# Redesigning a minibinder against ribosomal silencing factor RsfS

The target is ribosomal silencing factor RsfS from Ignavibacteriota: MAVTVKKPRTVKGFATLCAQLAAEKLAENIQILDLTKIESAPADYFVICTCQSDTQVRAVAGIVEQGGKEAGSGIPRSEGWDSQWIIIDFFDVVVHIMHHEARDFYKLEKMWSDAEFSILNENSNVVPLKAPTKNSKKSVEIVPEKE

The starting binder: MSFKKELIKQAKKKLEEAIDNPLSLRDIIMYALILLQIKKAIDDDDDDDDDDDDDLIDLMKKAMKLSRAYREWRRRQ

Computed backbone of the complex, before any changes:
Amino acid sequence: MAVTVKKPRTVKGFATLCAQLAAEKLAENIQILDLTKIESAPADYFVICTCQSDTQVRAVAGIVEQGGKEAGSGIPRSEGWDSQWIIIDFFDVVVHIMHHEARDFYKLEKMWSDAEFSILNENSNVVPLKAPTKNSKKSVEIVPEKE
Amino acid sequence: MSFKKELIKQAKKKLEEAIDNPLSLRDIIMYALILLQIKKAIDDDDDDDDDDDDDLIDLMKKAMKLSRAYREWRRRQ
């Protein structure tokens, strides 16, 4: 039972659900940005993910839109369905589904580099992007300057 | 060359137009991102990195705050 009709109780939980839905459609480089401490931010959370094709962009956007509605968000506003960058706007959570070419061009996450960044681990749990490794392993290359 | 300065002028104009006419969240973010990329390219040319930088950053913050306020107002309708 992957992600189903479980209703999140928090905005962070809803952002996590959106990331998990994108992962079900094999979106890559999924990042959750906590913008709640940023005064000028346009939302509380961004979810940003990368797709390999225009078809995948629309498929990921579709599952995110439908899954968010099933979780009780109401009808979101969406934009960009004919492009390489679809936005699904759930008010306090905004999901960005981007073709890899658009992700590389816009570098969206760099505008909010002061946000707290999180990713999904292999168990679909949210972990901080710069989580300390308890084993002191140096082979983990999670800190490239590039996205 | 003045080509980079013209690009900044056009991007700033588009962002100011977005503030005056409520545009989609995607458009506001897109223009702000383009403006930041152009500004970074100009800073590499060592033109100016003082008050002009603060004005652009303030404009971007204003556009984001207005976008959020508009979306909140619409949500309450």

Every structure and binding change here is a computational prediction, unconfirmed by measurement.

## R26H+R68M+R71Y

Binder R26 hydrogen-bonds to the target's S83 and W85 backbone, while R68 and R71 form salt bridges with target D44 and D89. Replacing all three is expected to hurt. No reliable complex emerges, possibly because so many polar anchors disappear together. The starting binder remains the current lead.

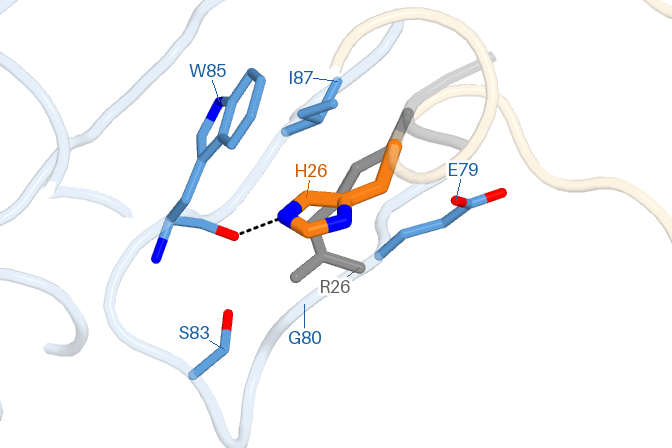
R26H beside target E79, S83, W85 and I87, with the old side chain gray, the new one orange and the target's residues blue. These views use one predicted model apiece and draw its polar contacts as dashes; a bond that most other predictions lack is treated as absent in the text.

## M30K+M64F

Binder M30 rests on the target's W85 and Y106, and M64 on its P42, M111 and W112. Computed binding goes up, and both substitutions are kept. The new residues touch the same partners. A rigid phenylalanine ring may fill its greasy patch better than methionine, though K30 could also contribute.

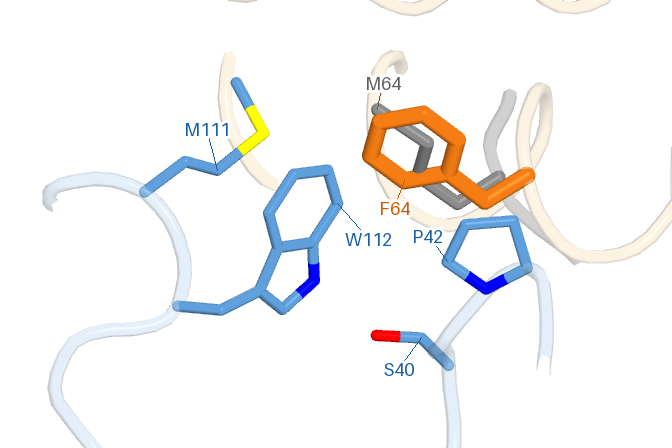
M64F with target P42, M111 and W112.

## L36F+R75F

In the current lead, L36 touches target M111 and R75 lies against target F91. Predicted binding is stronger with the two phenylalanines, so both stay. F36 extends to the target's K110, and F75 spreads across its D89, F90 and F91. The broad rings probably bury more surface.

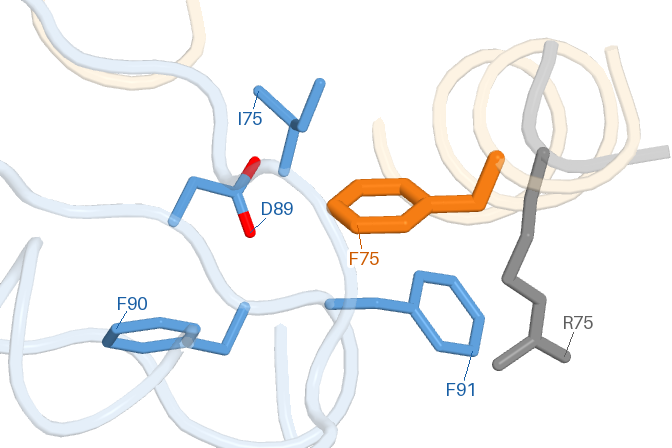
R75F near target D89, F90 and F91, with the old binder laid onto the new pose.

## R26H+K61A

Besides making its hydrogen bonds, binder R26 leans on the target's E79, G80 and I87. Binder K61 touches target S40. Computed binding holds steady, and neither substitution is kept. H26 loses the side-chain hydrogen bonds but settles against target W85, perhaps an even trade, while A61 only grazes S40.

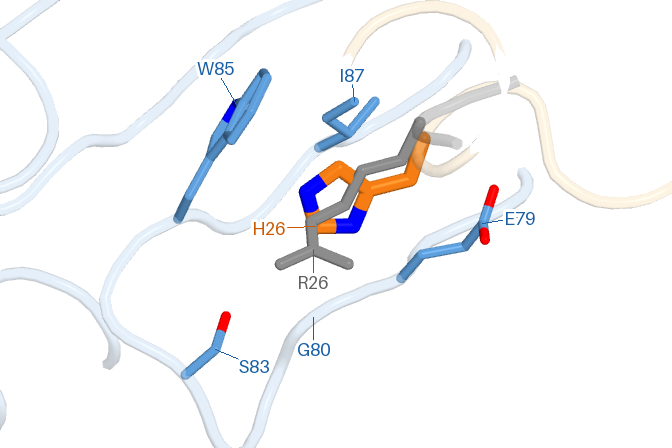
R26H among target E79, G80, S83, W85 and I87.

## K40H+K65L

Binder K40 has no lasting contact with the target, and K65 just brushes target S40. Predicted binding is about the same, so the current lead stands. H40 also stays clear of the target, and L65 sits more closely against S40, a small polar residue that likely offers leucine little.

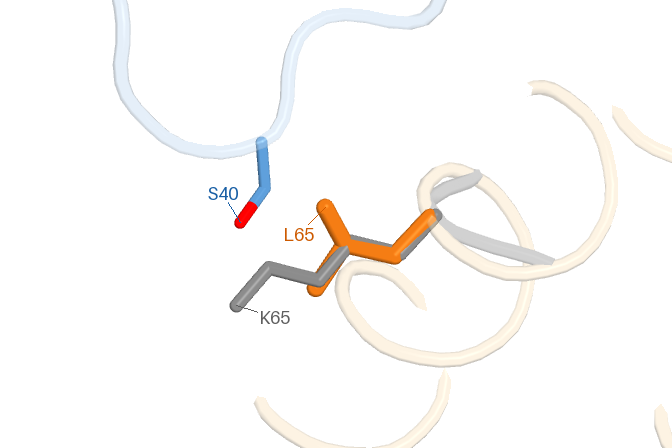
K65L next to target S40.

## I29E+K30W

Binder I29 and K30 both touch the target's W85, with K30 also reaching its Y106. These substitutions are expected to hurt badly and are dropped. The binder has no dependable placement. Burying a carboxylate near hydrophobic residues could be costly, as could making room for a tryptophan.

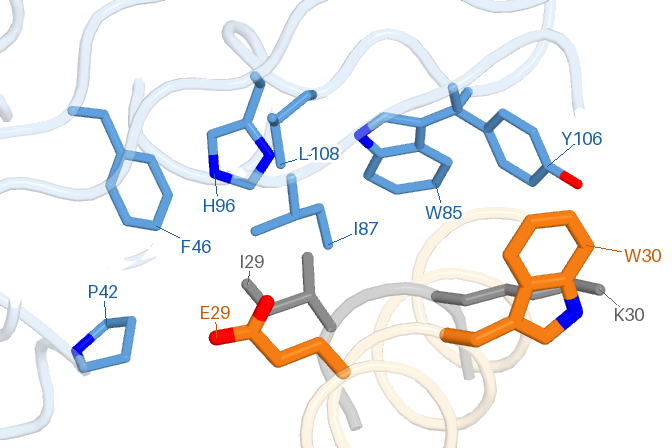
I29E+K30W with target F46, W85, Y106 and L108.

## L33I+A41S+R71L

Binder L33 nestles against the target's Y106, L108 and M111, while binder A41 makes no steady contact. R71 bonds to target D89 and the backbone of P42 and F91. Computed binding falls sharply, leaving the current lead in place. I33 loses M111, S41 adds no contact, and L71 retains only F91. Leucine cannot replace arginine's polar bonds, a plausible part of the cost.

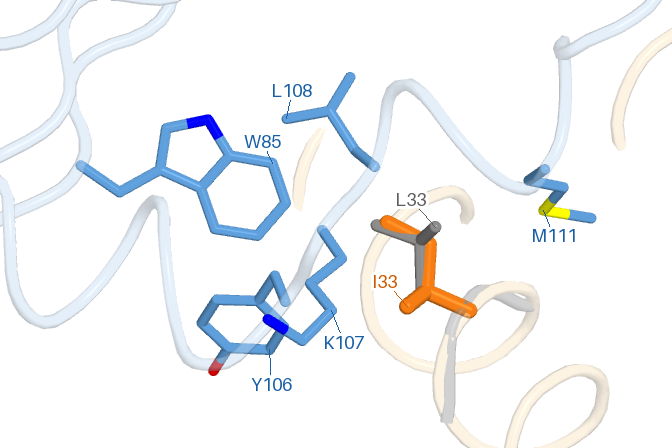
L33I near target Y106, L108 and M111.

## R26K+D27Q+R68L

Binder R26 bonds to target S83 and W85, and D27 skims target E79. R68 now bridges to both D44 and D92 on the target. Predicted binding is much weaker, and the design is set aside. K26 preserves the S83 and W85 bonds and Q27 changes little, but L68 gives up both salt bridges. The binder shifts, pulling its F36 off the target, which suggests R68 helps hold it in position.

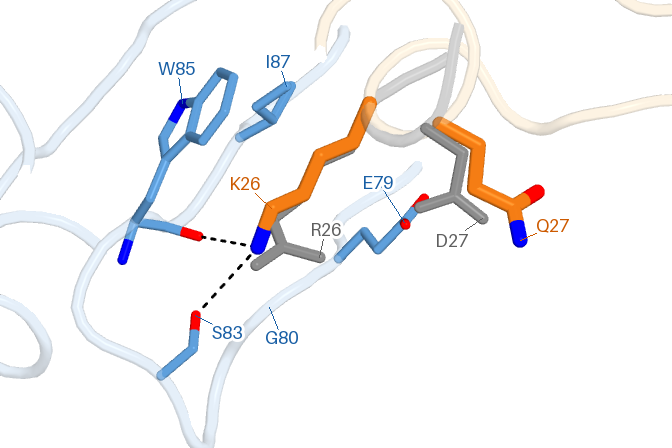
R26K+D27Q beside target E79, S83 and W85.

## R26H+E72K+R74W

Binder R26 occupies the site between target E79 and W85, and E72 touches target F91. R74 pairs with target D89 but crowds the similarly charged R77. The combination is expected to help and becomes the current lead. H26 bonds to the W85 backbone, K72 still touches F91, and W74 lies against R77.

R26H made no net difference alongside K61A, so the gain may come from the other two. Tryptophan removes a charge repulsion, and lysine suits an acidic neighborhood.

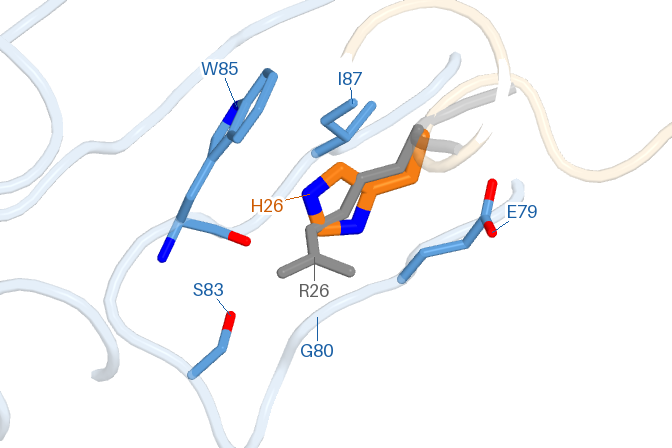
R26H with target E79, W85 and I87.

## L23I+K30E+K72Y

Binder L23 makes a backbone hydrogen bond to target R77, K30 touches target W85 and Y106, and K72 meets target F91. Computed binding is essentially unchanged, so nothing carries forward. Those contacts all survive, and E30 adds a hydrogen bond to Y106. Position 30 apparently accepts either charge.

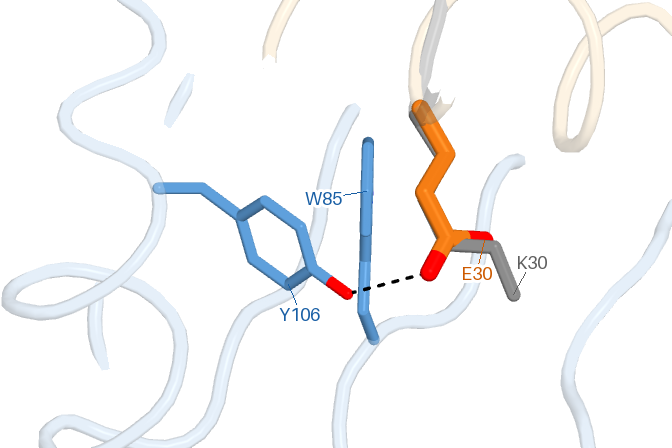
K30E against target W85 and Y106.

## I29N+F64H+R68L

Binder I29 touches the target's F46, W85 and W112, F64 covers its P42, M111 and W112, and R68 bridges to its D44 and D92. Computed binding goes down steeply, and the substitutions are discarded. No trustworthy arrangement is found. Making two hydrophobic contacts more polar while removing salt bridges probably costs too much.

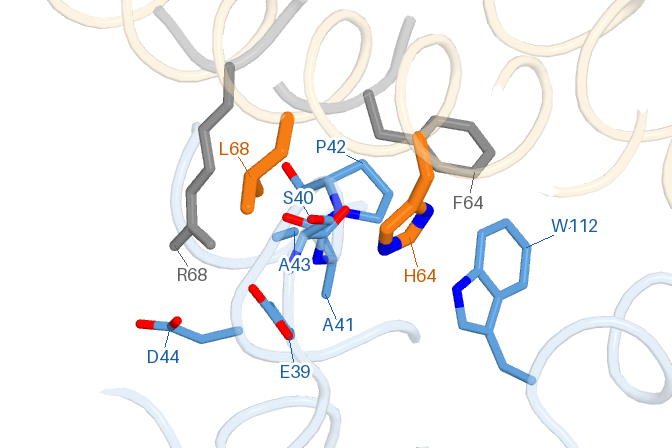
R68L and F64H near target P42, D44 and W112, with the variant laid onto the earlier design's pose.

## H26S+L33Y+F36M

Binder H26 lies against target W85 and I87, L33 reaches target L108 and M111, and F36 covers target K110 and M111. Predicted binding is far weaker, so the current lead holds. S26 bonds to E79 but leaves W85 and I87, Y33 swings toward target F105, and M36 loses K110. The new hydrogen bonds seem poor compensation for the lost packing.

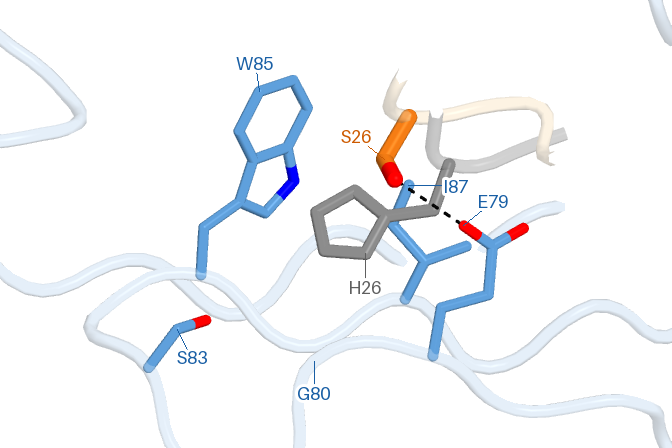
H26S beside target E79, W85 and I87.

## L25H+L33Y+F75Y

Binder L25 touches target V94, L33 sits among target W85, Y106, L108 and M111, and F75 lies across the target's F90 and F91. A large drop in binding is predicted, and none of the three is kept. The binder's position is unresolved. Each substitution puts a polar group into a hydrophobic contact, where it may lack a partner.

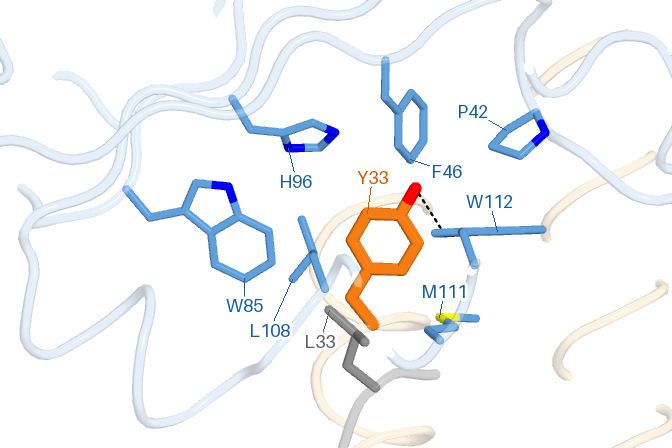
L33Y with target W85, L108, M111 and W112.

## L7Q+I29S+K61A

Binder L7 makes no steady target contact, I29 touches target F46, W85 and W112, and K61 meets target S40. Computed binding goes up, and all three join the current lead. Q7 remains off the interface, S29 touches only W85, and A61 hardly reaches S40.

Elsewhere, binder L25 gains target P42 and K65 gains target E39, while R68 loses its bridge to D92. The contacts do not clearly explain the improvement. Serine's small size may let it fit where glutamate and asparagine might not.

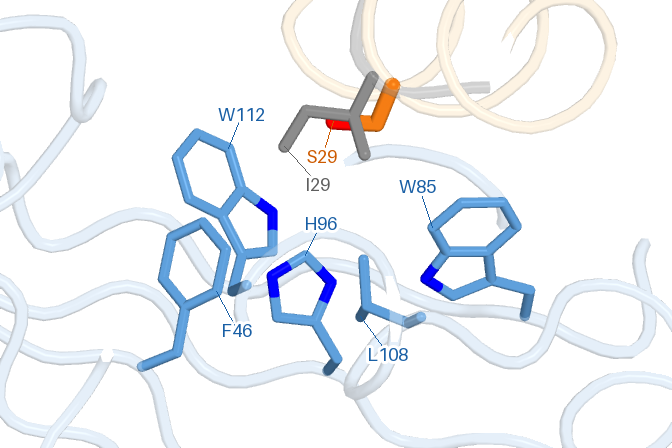
I29S near target F46, W85 and W112.

## H26W+R71Y

Binder H26 bonds to the target's W85 backbone, and R71 ties together target P42, D89 and F91. Swapping both is expected to hurt severely, and the current lead is retained. No convincing complex forms. Tryptophan may be too bulky here, and tyrosine cannot supply arginine's salt bridge.

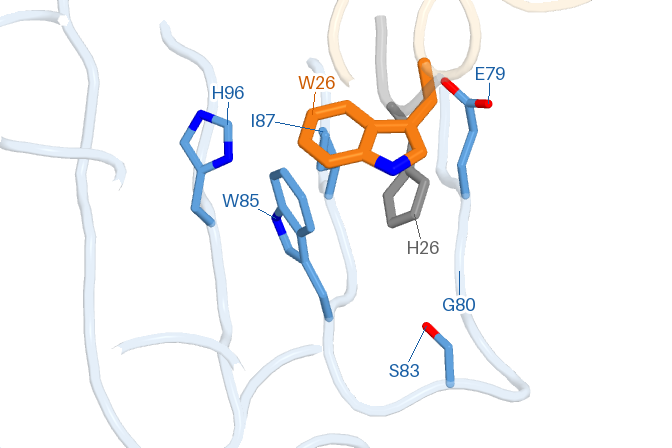
H26W near target E79, W85 and I87, with the variant laid onto the earlier design's pose.

## H26Y+L33A+Q37N

Binder H26 rests on target W85 and I87, L33 fills the patch around target L108, and Q37 bonds to the backbone of target F105 and Y106. Predicted binding stays level, and the design is not adopted. Y26 gains a hydrogen bond to target S83, A33 keeps Y106 and M111, and N37 bonds only to Y106. Gains may offset losses, and position 33 seems to tolerate shrinking better than branching or extra bulk.

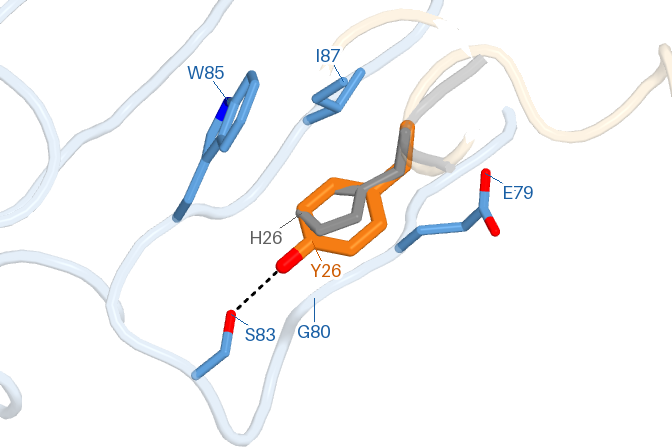
H26Y among target E79, G80, S83, W85 and I87.

## I34R+R68A+K72A

Binder I34 touches target Y106, R68 bonds to target D44 and the A41 backbone, and K72 leans on target F91. Computed binding plunges, and the substitutions are dropped. The complex is too uncertain to read contacts from, but losing R68 is again a likely contributor.

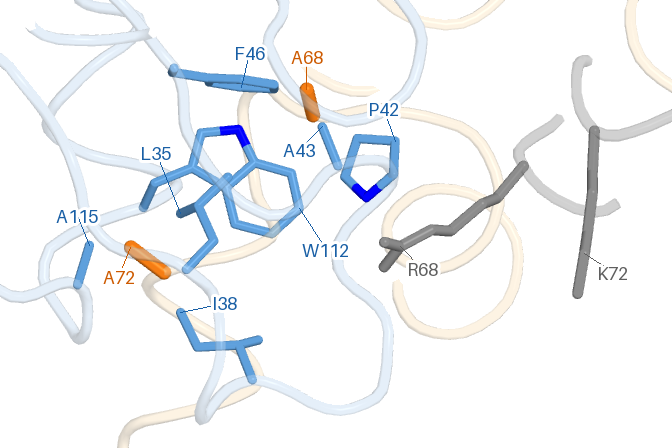
R68A+K72A with target P42, A43 and F46, the variant laid onto the earlier design's pose.

## The final design

The best design carries L7Q+R26H+I29S+M30K+L36F+K61A+M64F+E72K+R74W+R75F. Its interface is modelled with confidence, and its predicted binding is far stronger than the starting binder's.

Its sequence: MSFKKEQIKQAKKKLEEAIDNPLSLHDISKYALILFQIKKAIDDDDDDDDDDDDDLIDLMAKAFKLSRAYRKWWFRQ

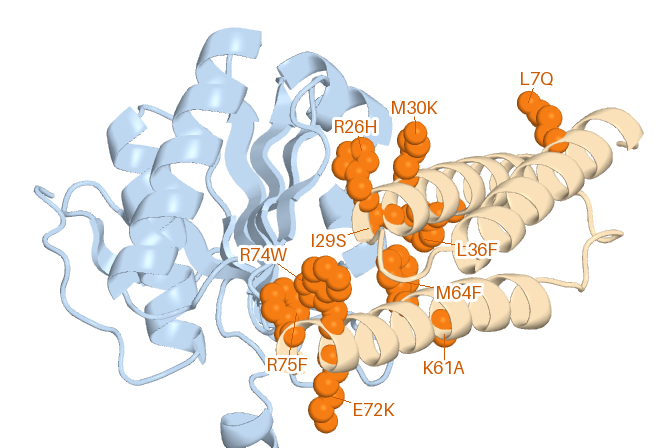
The final complex, with the target pale blue, the binder pale orange and side chains that differ from the start as orange spheres.

## What RsfS wants from a binder

The predictions favor arginines at binder positions 68 and 71, pairing with target D44 and D89 and bonding to nearby backbone. Every design that replaces either has weaker predicted binding, although other substitutions always come along.

They also favor aromatic rings: binder F36 and F64 around target M111, F75 over target F90 and F91, and W74 against target R77. Leucines suit binder positions 25 and 33, with alanine tolerated at 33. Histidine, arginine or tyrosine fits at 26, beside target W85 and I87. Position 29 accepts serine or isoleucine, and Q37 supplies hydrogen bonds to the target's backbone. Binder positions 30, 61, 65 and 72 appear more forgiving.

Beyond keeping both arginines, the predictions argue against glutamate or asparagine at 29, isoleucine or tyrosine at 33, serine or tryptophan at 26, and histidine at 25 or 64. Each appears only in combination, so these cautions remain inferences.